Designing a minibinder against uridine phosphorylase

The starting design is a helical minibinder of 94 residues that lays its first two helices against uridine phosphorylase from Chloroflexota.

Target sequence: MDFLQGRSMLRPCRTRPTNMNQHNEADSVLKPSQLLAYRRANGQLPDFPAPRAVIFAPQKSLADYVLRKHSVKQIKGFLGEFYLLKRTDGRIALSTDFGIGSPVIGGLTDEFAALGVKQFILIGMAGGLQPELTTGSLVISTSAMRGEGVSQHYLPANRTVDSSPELIQGINQILTRQNRPHSLGVTWTTDAPFRELRKDVLEHQQQGVLAVDMEAAAMLAVAKANRCEAVALFSVADQLSGGHWRMANDLRLAQEGLTVLFDAAFEFLMDHPASL

Starting binder sequence: GKLSKKIKRAYERSIISDLNYAKIALQSDGPDKKASNKLAEIALTQVKRNIKLVEKSLDDDDDDDDDDDDRKFLAKAEKFAEKLAKKLEKRRKQ

Modelled complex:
Amino acid sequence: MDFLQGRSMLRPCRTRPTNMNQHNEADSVLKPSQLLAYRRANGQLPDFPAPRAVIFAPQKSLADYVLRKHSVKQIKGFLGEFYLLKRTDGRIALSTDFGIGSPVIGGLTDEFAALGVKQFILIGMAGGLQPELTTGSLVISTSAMRGEGVSQHYLPANRTVDSSPELIQGINQILTRQNRPHSLGVTWTTDAPFRELRKDVLEHQQQGVLAVDMEAAAMLAVAKANRCEAVALFSVADQLSGGHWRMANDLRLAQEGLTVLFDAAFEFLMDHPASL
Amino acid sequence: GKLSKKIKRAYERSIISDLNYAKIALQSDGPDKKASNKLAEIALTQVKRNIKLVEKSLDDDDDDDDDDDDRKFLAKAEKFAEKLAKKLEKRRKQ
């Protein structure tokens, strides 16, 4: 689904949003609020109270686990699938089946922020860049290296974008209390998985970078630009350390890691209202 | 309780990763210095907890050669964590 569908019919009067960002946002021709208003006006998006938090689950196995465990109400009108978790009175939502990559998660983050969402948690698989991170190892990304093309449009130049310290601390405390070994550290977001060059992998490994993914830096940057909190959580699937690609014969341990991360994130969100 | 060897190795991996992360965070000079210091503190606190957890597991077990290697690892990790904690203290006073 092209989230720009119907764009040519939308020509709203520009106004400053209440969550001020740098002046670049004010100059945008198309804002997510305009697209949401268009969808509502055309019966493509129902009126519903915005959730406080969205969990992104790009992996089908995690989405399936969540849908088996939780009663949901599906809301149509967003790319992929969007479910309000009924046990939370719709305060936590699951976003899934939206494809892969920084443009997709960046666009969805921007739309959900305009809807009123305050917290974003990515739970995905990543490639390990340290030999100690084996299949199913759990990673809390404390910051993401911006190796993708979305974040530069939202934040000033910097090598990294940070996850939110309150979310890092909360998830860390839950995993620690549950005796779940996990690692905190920098991760690397790339748009080009088939151009993860050996030289770059070895350099990032030497610098202590834990893992590589395709979404985190974009989600974190868009969330930060919208004054929202965000964190990226990973279960290691494949391995790139030493500059050689390796994959386990099956991904059961990585899939189990995703469910551990979801349960921890869900517990945190149930116990900690957004501080915004 | 005792830790299985698999779980013990997982905690040792976490200690390595968190120490490396704390080292990197304490090298930040930018406007995010306060956030980097907080994240380093979180990582070092976790390292300290995990060292104690693995040490307790070794104390509850019989002598063997693996325990000696683990004790050497933990001693090195504790010394490095102390060095980083002193660096964090100095950075907070600046």
């Amino acid at each position: 689904m092209d989230f720009l569908q119907g764009r040519s019919m939308l020509r709203p009067c520009r106004t400053r949003p209440t969550n001020m960002n740098q002046h670049n946002e004010a100059d945008s021709v198309l804002k997510p609020s305009q697209l949401l208003a268009y969808r509502r006006a055309n019966g493509q998006l129902p009126d519903f109270p915005a959730p406080r938090a969205v969990i992104f689950a790009p992996q089908k196995s995690l989405a399936d686990y969540v849908l088996r465990k939780h009663s949901v109400k599906q809301i149509k009108g967003f790319l992929g699938e969007f479910y309000l978790l009924k046990r939370t009175d719709g305060r936590i939502a699951l976003s899934t089946d939206f494809g892969i990559g920084s443009p997709v998660i960046g666009g969805l983050t921007d739309e959900f922020a305009a809807l009123g969402v305050k917290q974003f948690i990515l739970i995905g698989m990543a490639g390990g860049l340290q030999p100690e991170l084996t299949t199913g190892s759990l990673v809390i990304s404390t910051s993401a290296m911006r190796g993708e093309g979305v974040s530069q449009h939202y934040l000033p130049a910097n090598r990294t974008v940070d996850s939110s310290p309150e979310l890092i601390q909360g998830i860390n405390q839950i995993l620690t209390r549950q005796n779940r070994p996990h690692s905190l550290g920098v991760t690397w977001t790339t748009d080009a998985p088939f151009r993860e060059l050996r030289k770059d992998v070895l350099e990032h490994q030497q610098q202590g970078v834990l893992a590589v993914d395709m979404e985190a830096a974009a989600m974190l940057a868009v969330a930060k630009a919208n004054r929202c909190e965000a964190v990226a959580l990973f279960s290691v699937a494949d391995q790139l350390s030493g500059g050689h690609w390796r994959m386990a014969n099956d991904l059961r341990l990585a899939q189990e890691g995703l469910t551990v991360l979801f349960d921890a994130a869900f517990e945190f969100l149930m116990d900690h209202p957004a501080s915004l | 309780g005792k830790l299985s060897k698999k779980i013990k190795r997982a905690y040792e991996r976490s200690i390595i990763s968190d120490l490396n992360y704390a080292k990197i965070a304490l090298q930040s000079d930018g406007p995010d210095k306060k956030a980097s210091n907080k994240l380093a503190e979180i990582a070092l606190t976790q390292v300290k907890r995990n060292i104690k957890l693995v040490e307790k597991s070794l104390d509850d077990d019989d002598d063997d050669d693996d325990d000696d290697d683990d004790r050497k690892f933990l001693a090195k990790a504790e010394k490095f964590a102390e060095k980083l904690a002193k660096k964090l203290e100095k950075r907070r006073k600046q």

Binder helix 1 follows the target's loop and strand from N179 to G185, with Y11, S14 and D18 hydrogen bonding to the backbone. On binder helix 2, L39, I42, Q46 and R49 meet the target helix that includes I168 through T176. Throughout, residues numbered above 100 belong to the target and the others to the binder.

All structures and outcomes here are computed, not measured. Each step mutates the baseline, the best design so far, and is judged by its predicted effect on binding.

What happens with P31→E in a binder loop and F73→Q in helix 3?

Prediction: The pair is expected to help, and it becomes the baseline. Neither position holds a lasting contact with the target, before or after. Binder Q46 shifts from target H182 toward T176, but the contacts do not explain the gain.

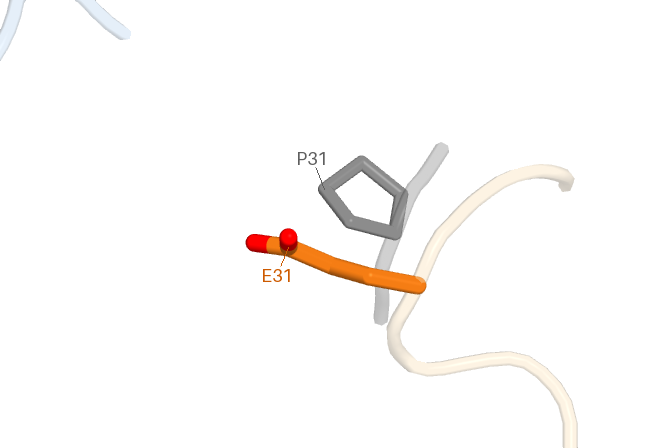
P31→E, with no target residue near enough to draw; close-ups show old side chains in gray, new ones in orange and target residues in blue. The close-ups each come from a single predicted structure, whose polar contacts are dashed; the text follows the consensus of the predictions, so the two can differ.

Does it matter if D18→N turns an acid on helix 1 into an amide?

Prediction: This is expected to help greatly, and N18 is carried forward. D18 hydrogen bonds to the backbone of target L184, whereas N18 bonds to the backbones of both H182 and L184. An amide can donate as well as accept hydrogen bonds, which probably suits this exposed backbone, and it avoids burying a charge.

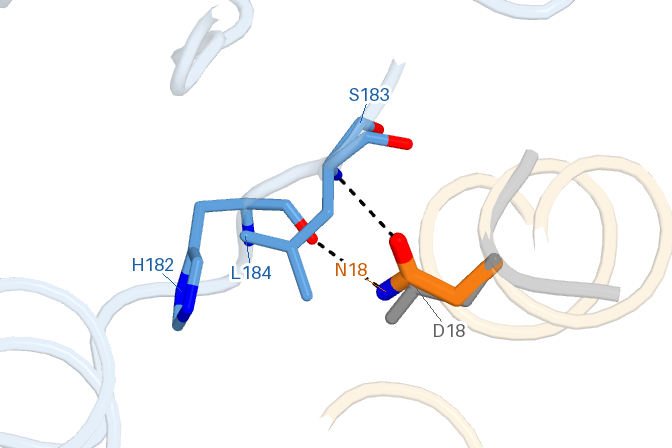
D18→N beside target H182, S183 and L184.

How does helix 1 take R13→H, S14→N and Y21→Q together?

Prediction: They are expected to hurt badly, so the baseline stands. In it, R13 rests on target E132 and T134, S14 bonds to the H182 backbone, and Y21 bonds to T142 while covering L184 and G185. The variant cannot be placed reliably on the target, and no single mutation can be blamed.

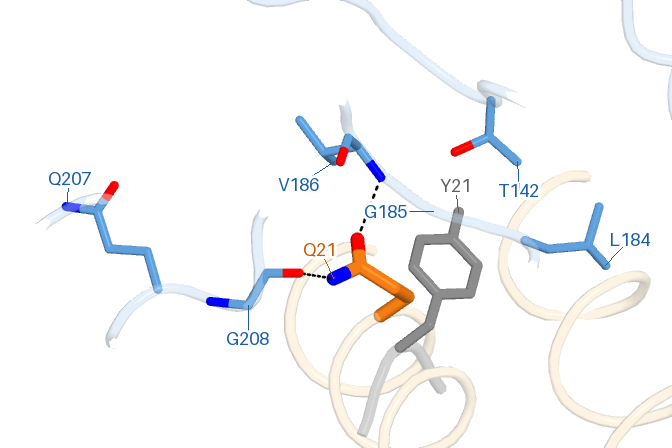
Y21→Q with target T142, L184, G185 and G208.

What if R13→L, N18→A and Q46→M make both contact helices less polar?

Prediction: The set is expected to hurt severely and is dropped. Alanine cannot make the side-chain bonds of N18, and methionine is a poor substitute for Q46 in bonding to target N172 and H182. Losing these bonds is a plausible cause, though there is no dependable model of the new contacts.

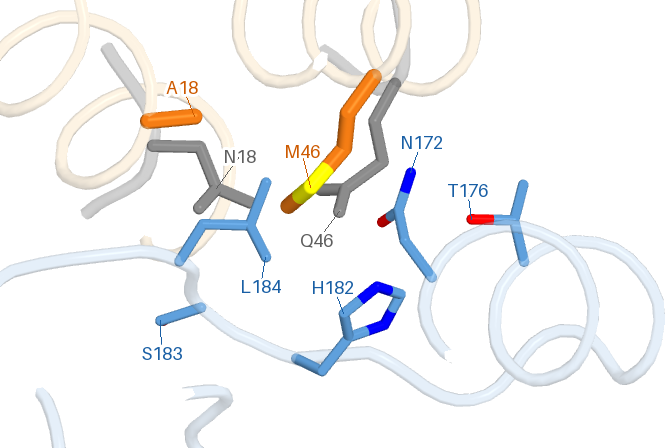
Q46→M and N18→A near target N172, T176, H182 and L184.

Where do Y11→M, N18→L and Y21→Q on helix 1 lead, combined with I42→T on helix 2?

Prediction: These are expected to hurt greatly, and none is kept. They remove the rings lying on target P181 and L184, the amide that bonds to the backbone, and some of the bulk against Q169 and N172. No convincing arrangement emerges, and the effects cannot be separated.

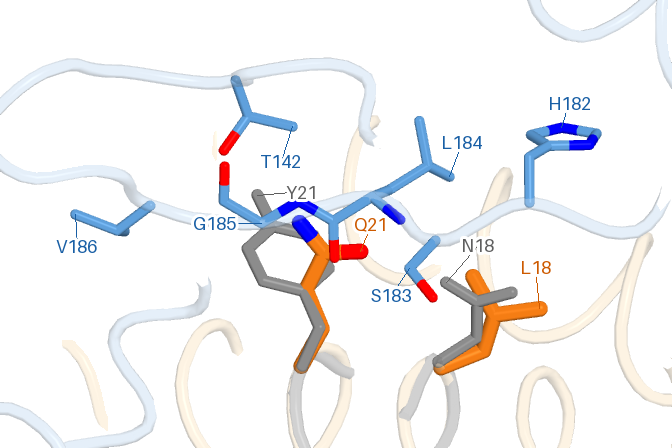
Y21→Q and N18→L laid onto the baseline pose, near target T142 and H182 through V186.

What does A43→Y, a much larger side chain on helix 2, do?

Prediction: On its own it is expected to hurt a great deal, so alanine stays. A43 only grazes target L184. Tyrosine packs against T142 and hydrogen bonds to it, but the binder now sits differently, which suggests that the original arrangement has no room for the ring.

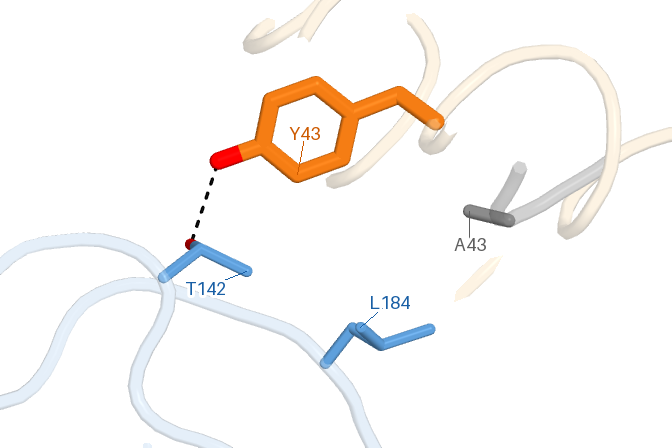
A43→Y with target T142 and L184.

How about Y11→F, R13→E and S14→L, clustered on helix 1?

Prediction: The trio is expected to hurt sharply and is set aside. The binder's placement becomes uncertain. The hydroxyls that bond to the backbones of target N179 and H182 are gone, and a glutamate near E132 may be repelled. Any of these could contribute.

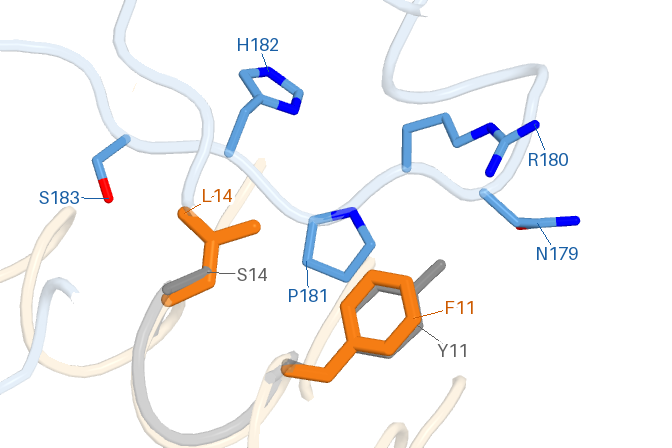
Y11→F and S14→L laid onto the baseline pose, beside target N179 through S183.

What comes of K38→H and L53→Q, far apart along helix 2?

Prediction: This pair is expected to hurt, and the baseline holds. K38 and L53 merely brush target Q169 and N179, respectively, and their replacements hydrogen bond to those residues. Binder Y11 also gains a bond to N179. The contacts leave the loss unexplained: more hydrogen bonds need not mean a better design.

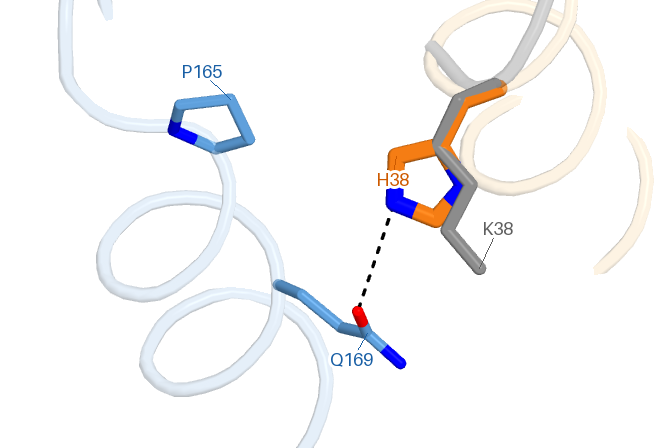
K38→H near target P165 and Q169.

Does shortening an amide on helix 2, with Q46→N, make a difference?

Prediction: The shorter side chain is expected to help, and it joins the baseline. Q46 bonds to target N172 and H182, and N46 retains the bond to N172. Elsewhere, binder I16 comes to rest on E132. The helices may settle more comfortably around the smaller amide.

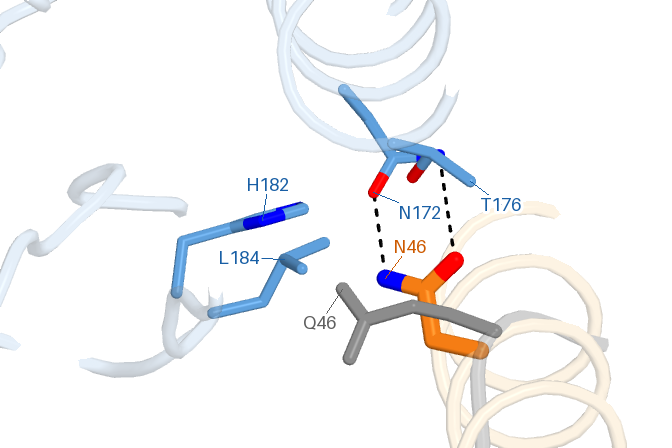
Q46→N among target N172, T176, H182 and L184.

What follows from A10→I on helix 1 with K38→E on helix 2?

Prediction: Together they are expected to hurt badly, and both are discarded. In the baseline, A10 lies against target P181 and K38 now bonds to Q169. Isoleucine may crowd the proline, or the charge reversal may be costly. With no trustworthy placement of the variant, both remain guesses.

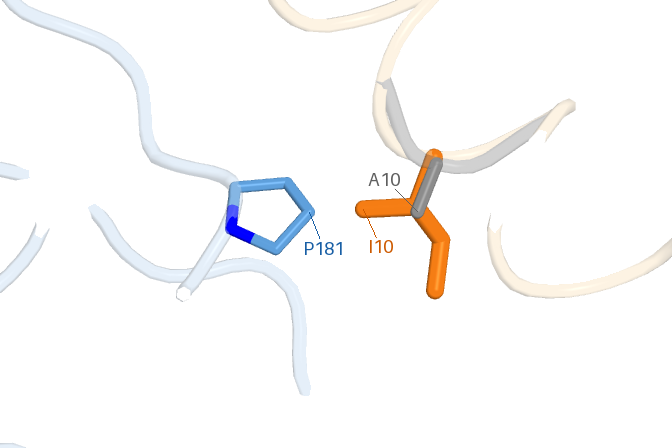
A10→I laid onto the baseline pose, next to target P181.

How do the smaller, more polar Y11→N, Y21→H and I24→S fare on helix 1?

Prediction: They are expected to hurt heavily, leaving the baseline unchanged. Y11 covers target P181, Y21 covers T142, L184 and G185, and I24 meets G208. The variant finds no well-defined position, perhaps because so much packing surface disappears at once.

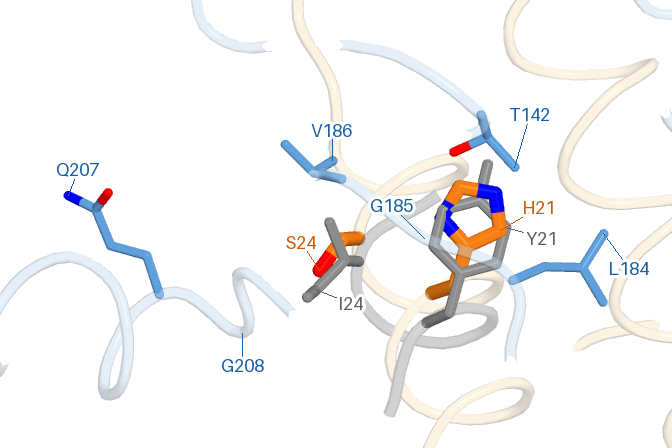
Y21→H and I24→S with target T142, L184, G185 and G208.

What about N20→K and Y21→Q on helix 1, plus K38→L and L39→V on helix 2?

Prediction: The combination is expected to help, and all four are adopted. N20 has no regular partner, whereas K20 forms a salt bridge with target E132. Q21 leaves T142 and L184, stays on G185, and reaches L210 and the backbone of G208. L38 trades a hydrogen bond to Q169 for packing on P165 and Q169, while V39 keeps T142 but loses I168.

The charge pair and the new nonpolar contacts are plausible contributors, though no mutation is isolated. Y21→Q also appears in two rejected sets, so a group's result need not apply to each member.

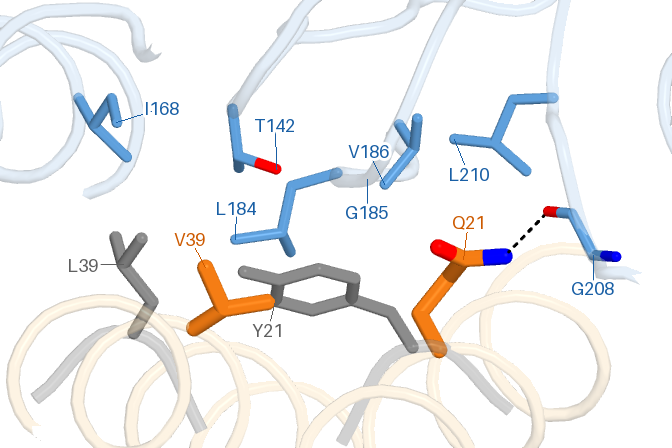
Y21→Q and L39→V with target T142, I168, G185, G208 and L210.

What is the effect of K20→H on helix 1 with N46→S on helix 2?

Prediction: This step is expected to hurt greatly and is not retained. H20 loses the salt bridge to target E132 and only skims Q130 and G208. N46 bonds to both N172 and H182 in this baseline, while serine holds on to neither. Either loss could matter.

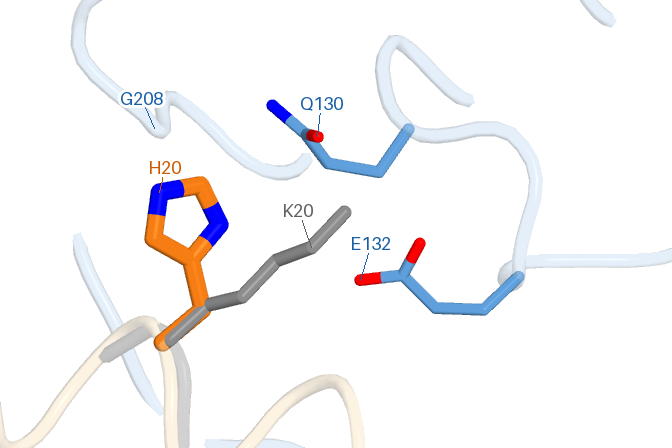
K20→H near target Q130, E132 and G208.

And what does N46→A do by itself?

Prediction: It too is expected to hurt greatly, so N46 remains. Alanine gives up the bonds to target N172 and H182 and finds nothing in their place. This isolates the position: given the earlier glutamine comparison, it appears to need both a polar group and a suitable reach.

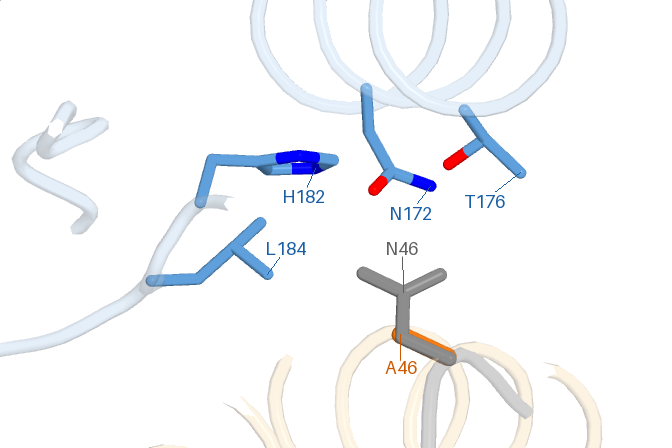
N46→A among target N172, T176, H182 and L184.

How does the design respond to Y11→F on helix 1 with A35→L and N50→D on helix 2?

Prediction: These mutations are expected to help, and they form the new baseline. F11 loses the bond to the backbone of target N179 but lies across N179, R180 and P181. L35 packs against D162, which alanine scarcely reaches, and position 50 has no consistent contact either way. Broader packing may explain the shared gain, and the tyrosine hydroxyl seems dispensable here.

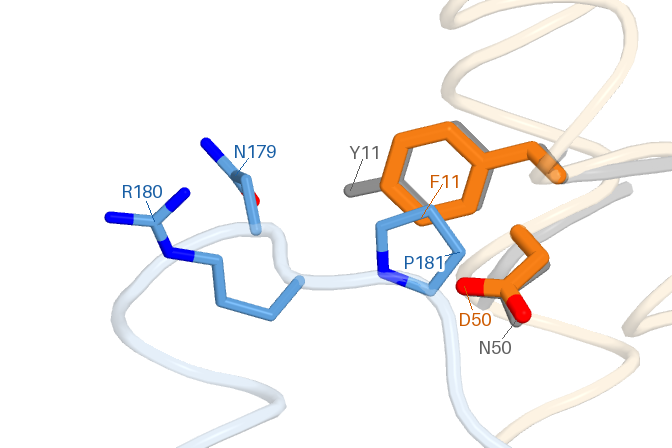
Y11→F and N50→D with target N179, R180 and P181.

What changes with I24→R on helix 1 and I42→L on helix 2?

Prediction: The pair is expected to make little difference, and the baseline stays. R24 keeps target G208, adds V186 and bonds to the Q207 backbone. L42 keeps Q169 but loses N172 and L184, while binder N46 gains a bond to T176. Gains and losses may cancel, or may all be minor.

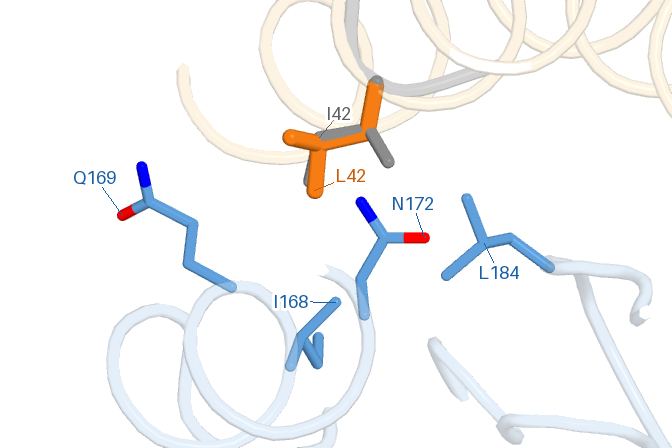
I42→L beside target I168, Q169, N172 and L184.

What if I42→L is paired instead with R49→H, also on helix 2?

Prediction: This is expected to be roughly neutral, and neither mutation is kept. Here L42 retains the contacts of isoleucine and adds target I168. H49 bonds to N179 and the T176 backbone, as arginine does. Binder R13, N46 and L53 pick up contacts too, without evident benefit.

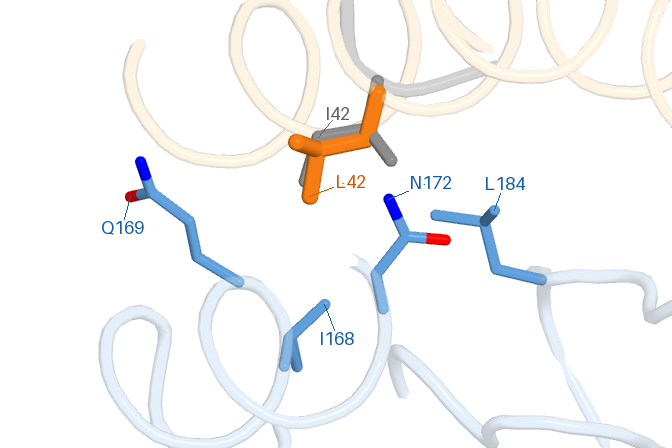
I42→L with target I168, Q169, N172 and L184.

The best design overall is therefore the baseline carrying Y11→F, D18→N, N20→K, Y21→Q, P31→E, A35→L, K38→L, L39→V, Q46→N, N50→D and F73→Q. It is predicted to be far better than the start, and its interface is modelled with confidence.

Final binder sequence: GKLSKKIKRAFERSIISNLKQAKIALQSDGEDKKLSNLVAEIALTNVKRDIKLVEKSLDDDDDDDDDDDDRKQLAKAEKFAEKLAKKLEKRRKQ

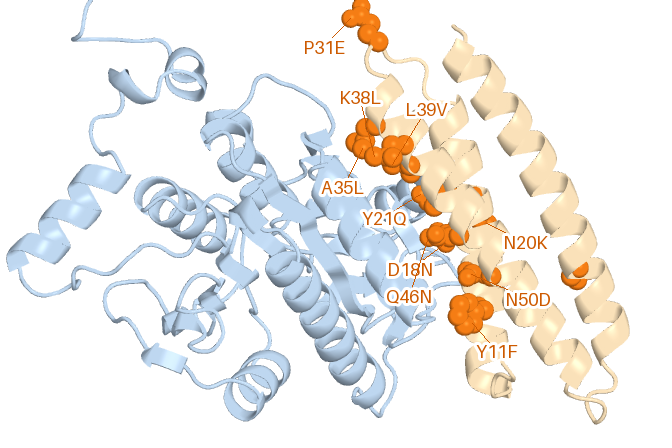
The whole final complex, with the target in pale blue, the binder in pale orange and side chains that differ from the start as orange spheres.

So what does this target want from a binder? Most clearly, the predictions favor asparagine at binder positions 18 and 46, the first bonding to the backbone of target H182 and L184, the second to N172 and H182. Single mutations support both, as they support alanine over a bulky ring at 43.

With less certainty, since the evidence comes from grouped mutations, the predictions favor a small residue at 10 and an aromatic ring at 11 against target P181, serine at 14 for the H182 backbone, and positive side chains at 13 and 20 near E132. Glutamine at 21 fits beside G208, and nonpolar side chains at 35, 38, 39 and 42 supply the packing of helix 2. Positions 24, 42 and 49 appear to allow some variation.

The predictions argue against enlarging 43, stripping the amide from 46, or removing several backbone-binding groups from helix 1 at once. They do not reward extra contacts for their own sake.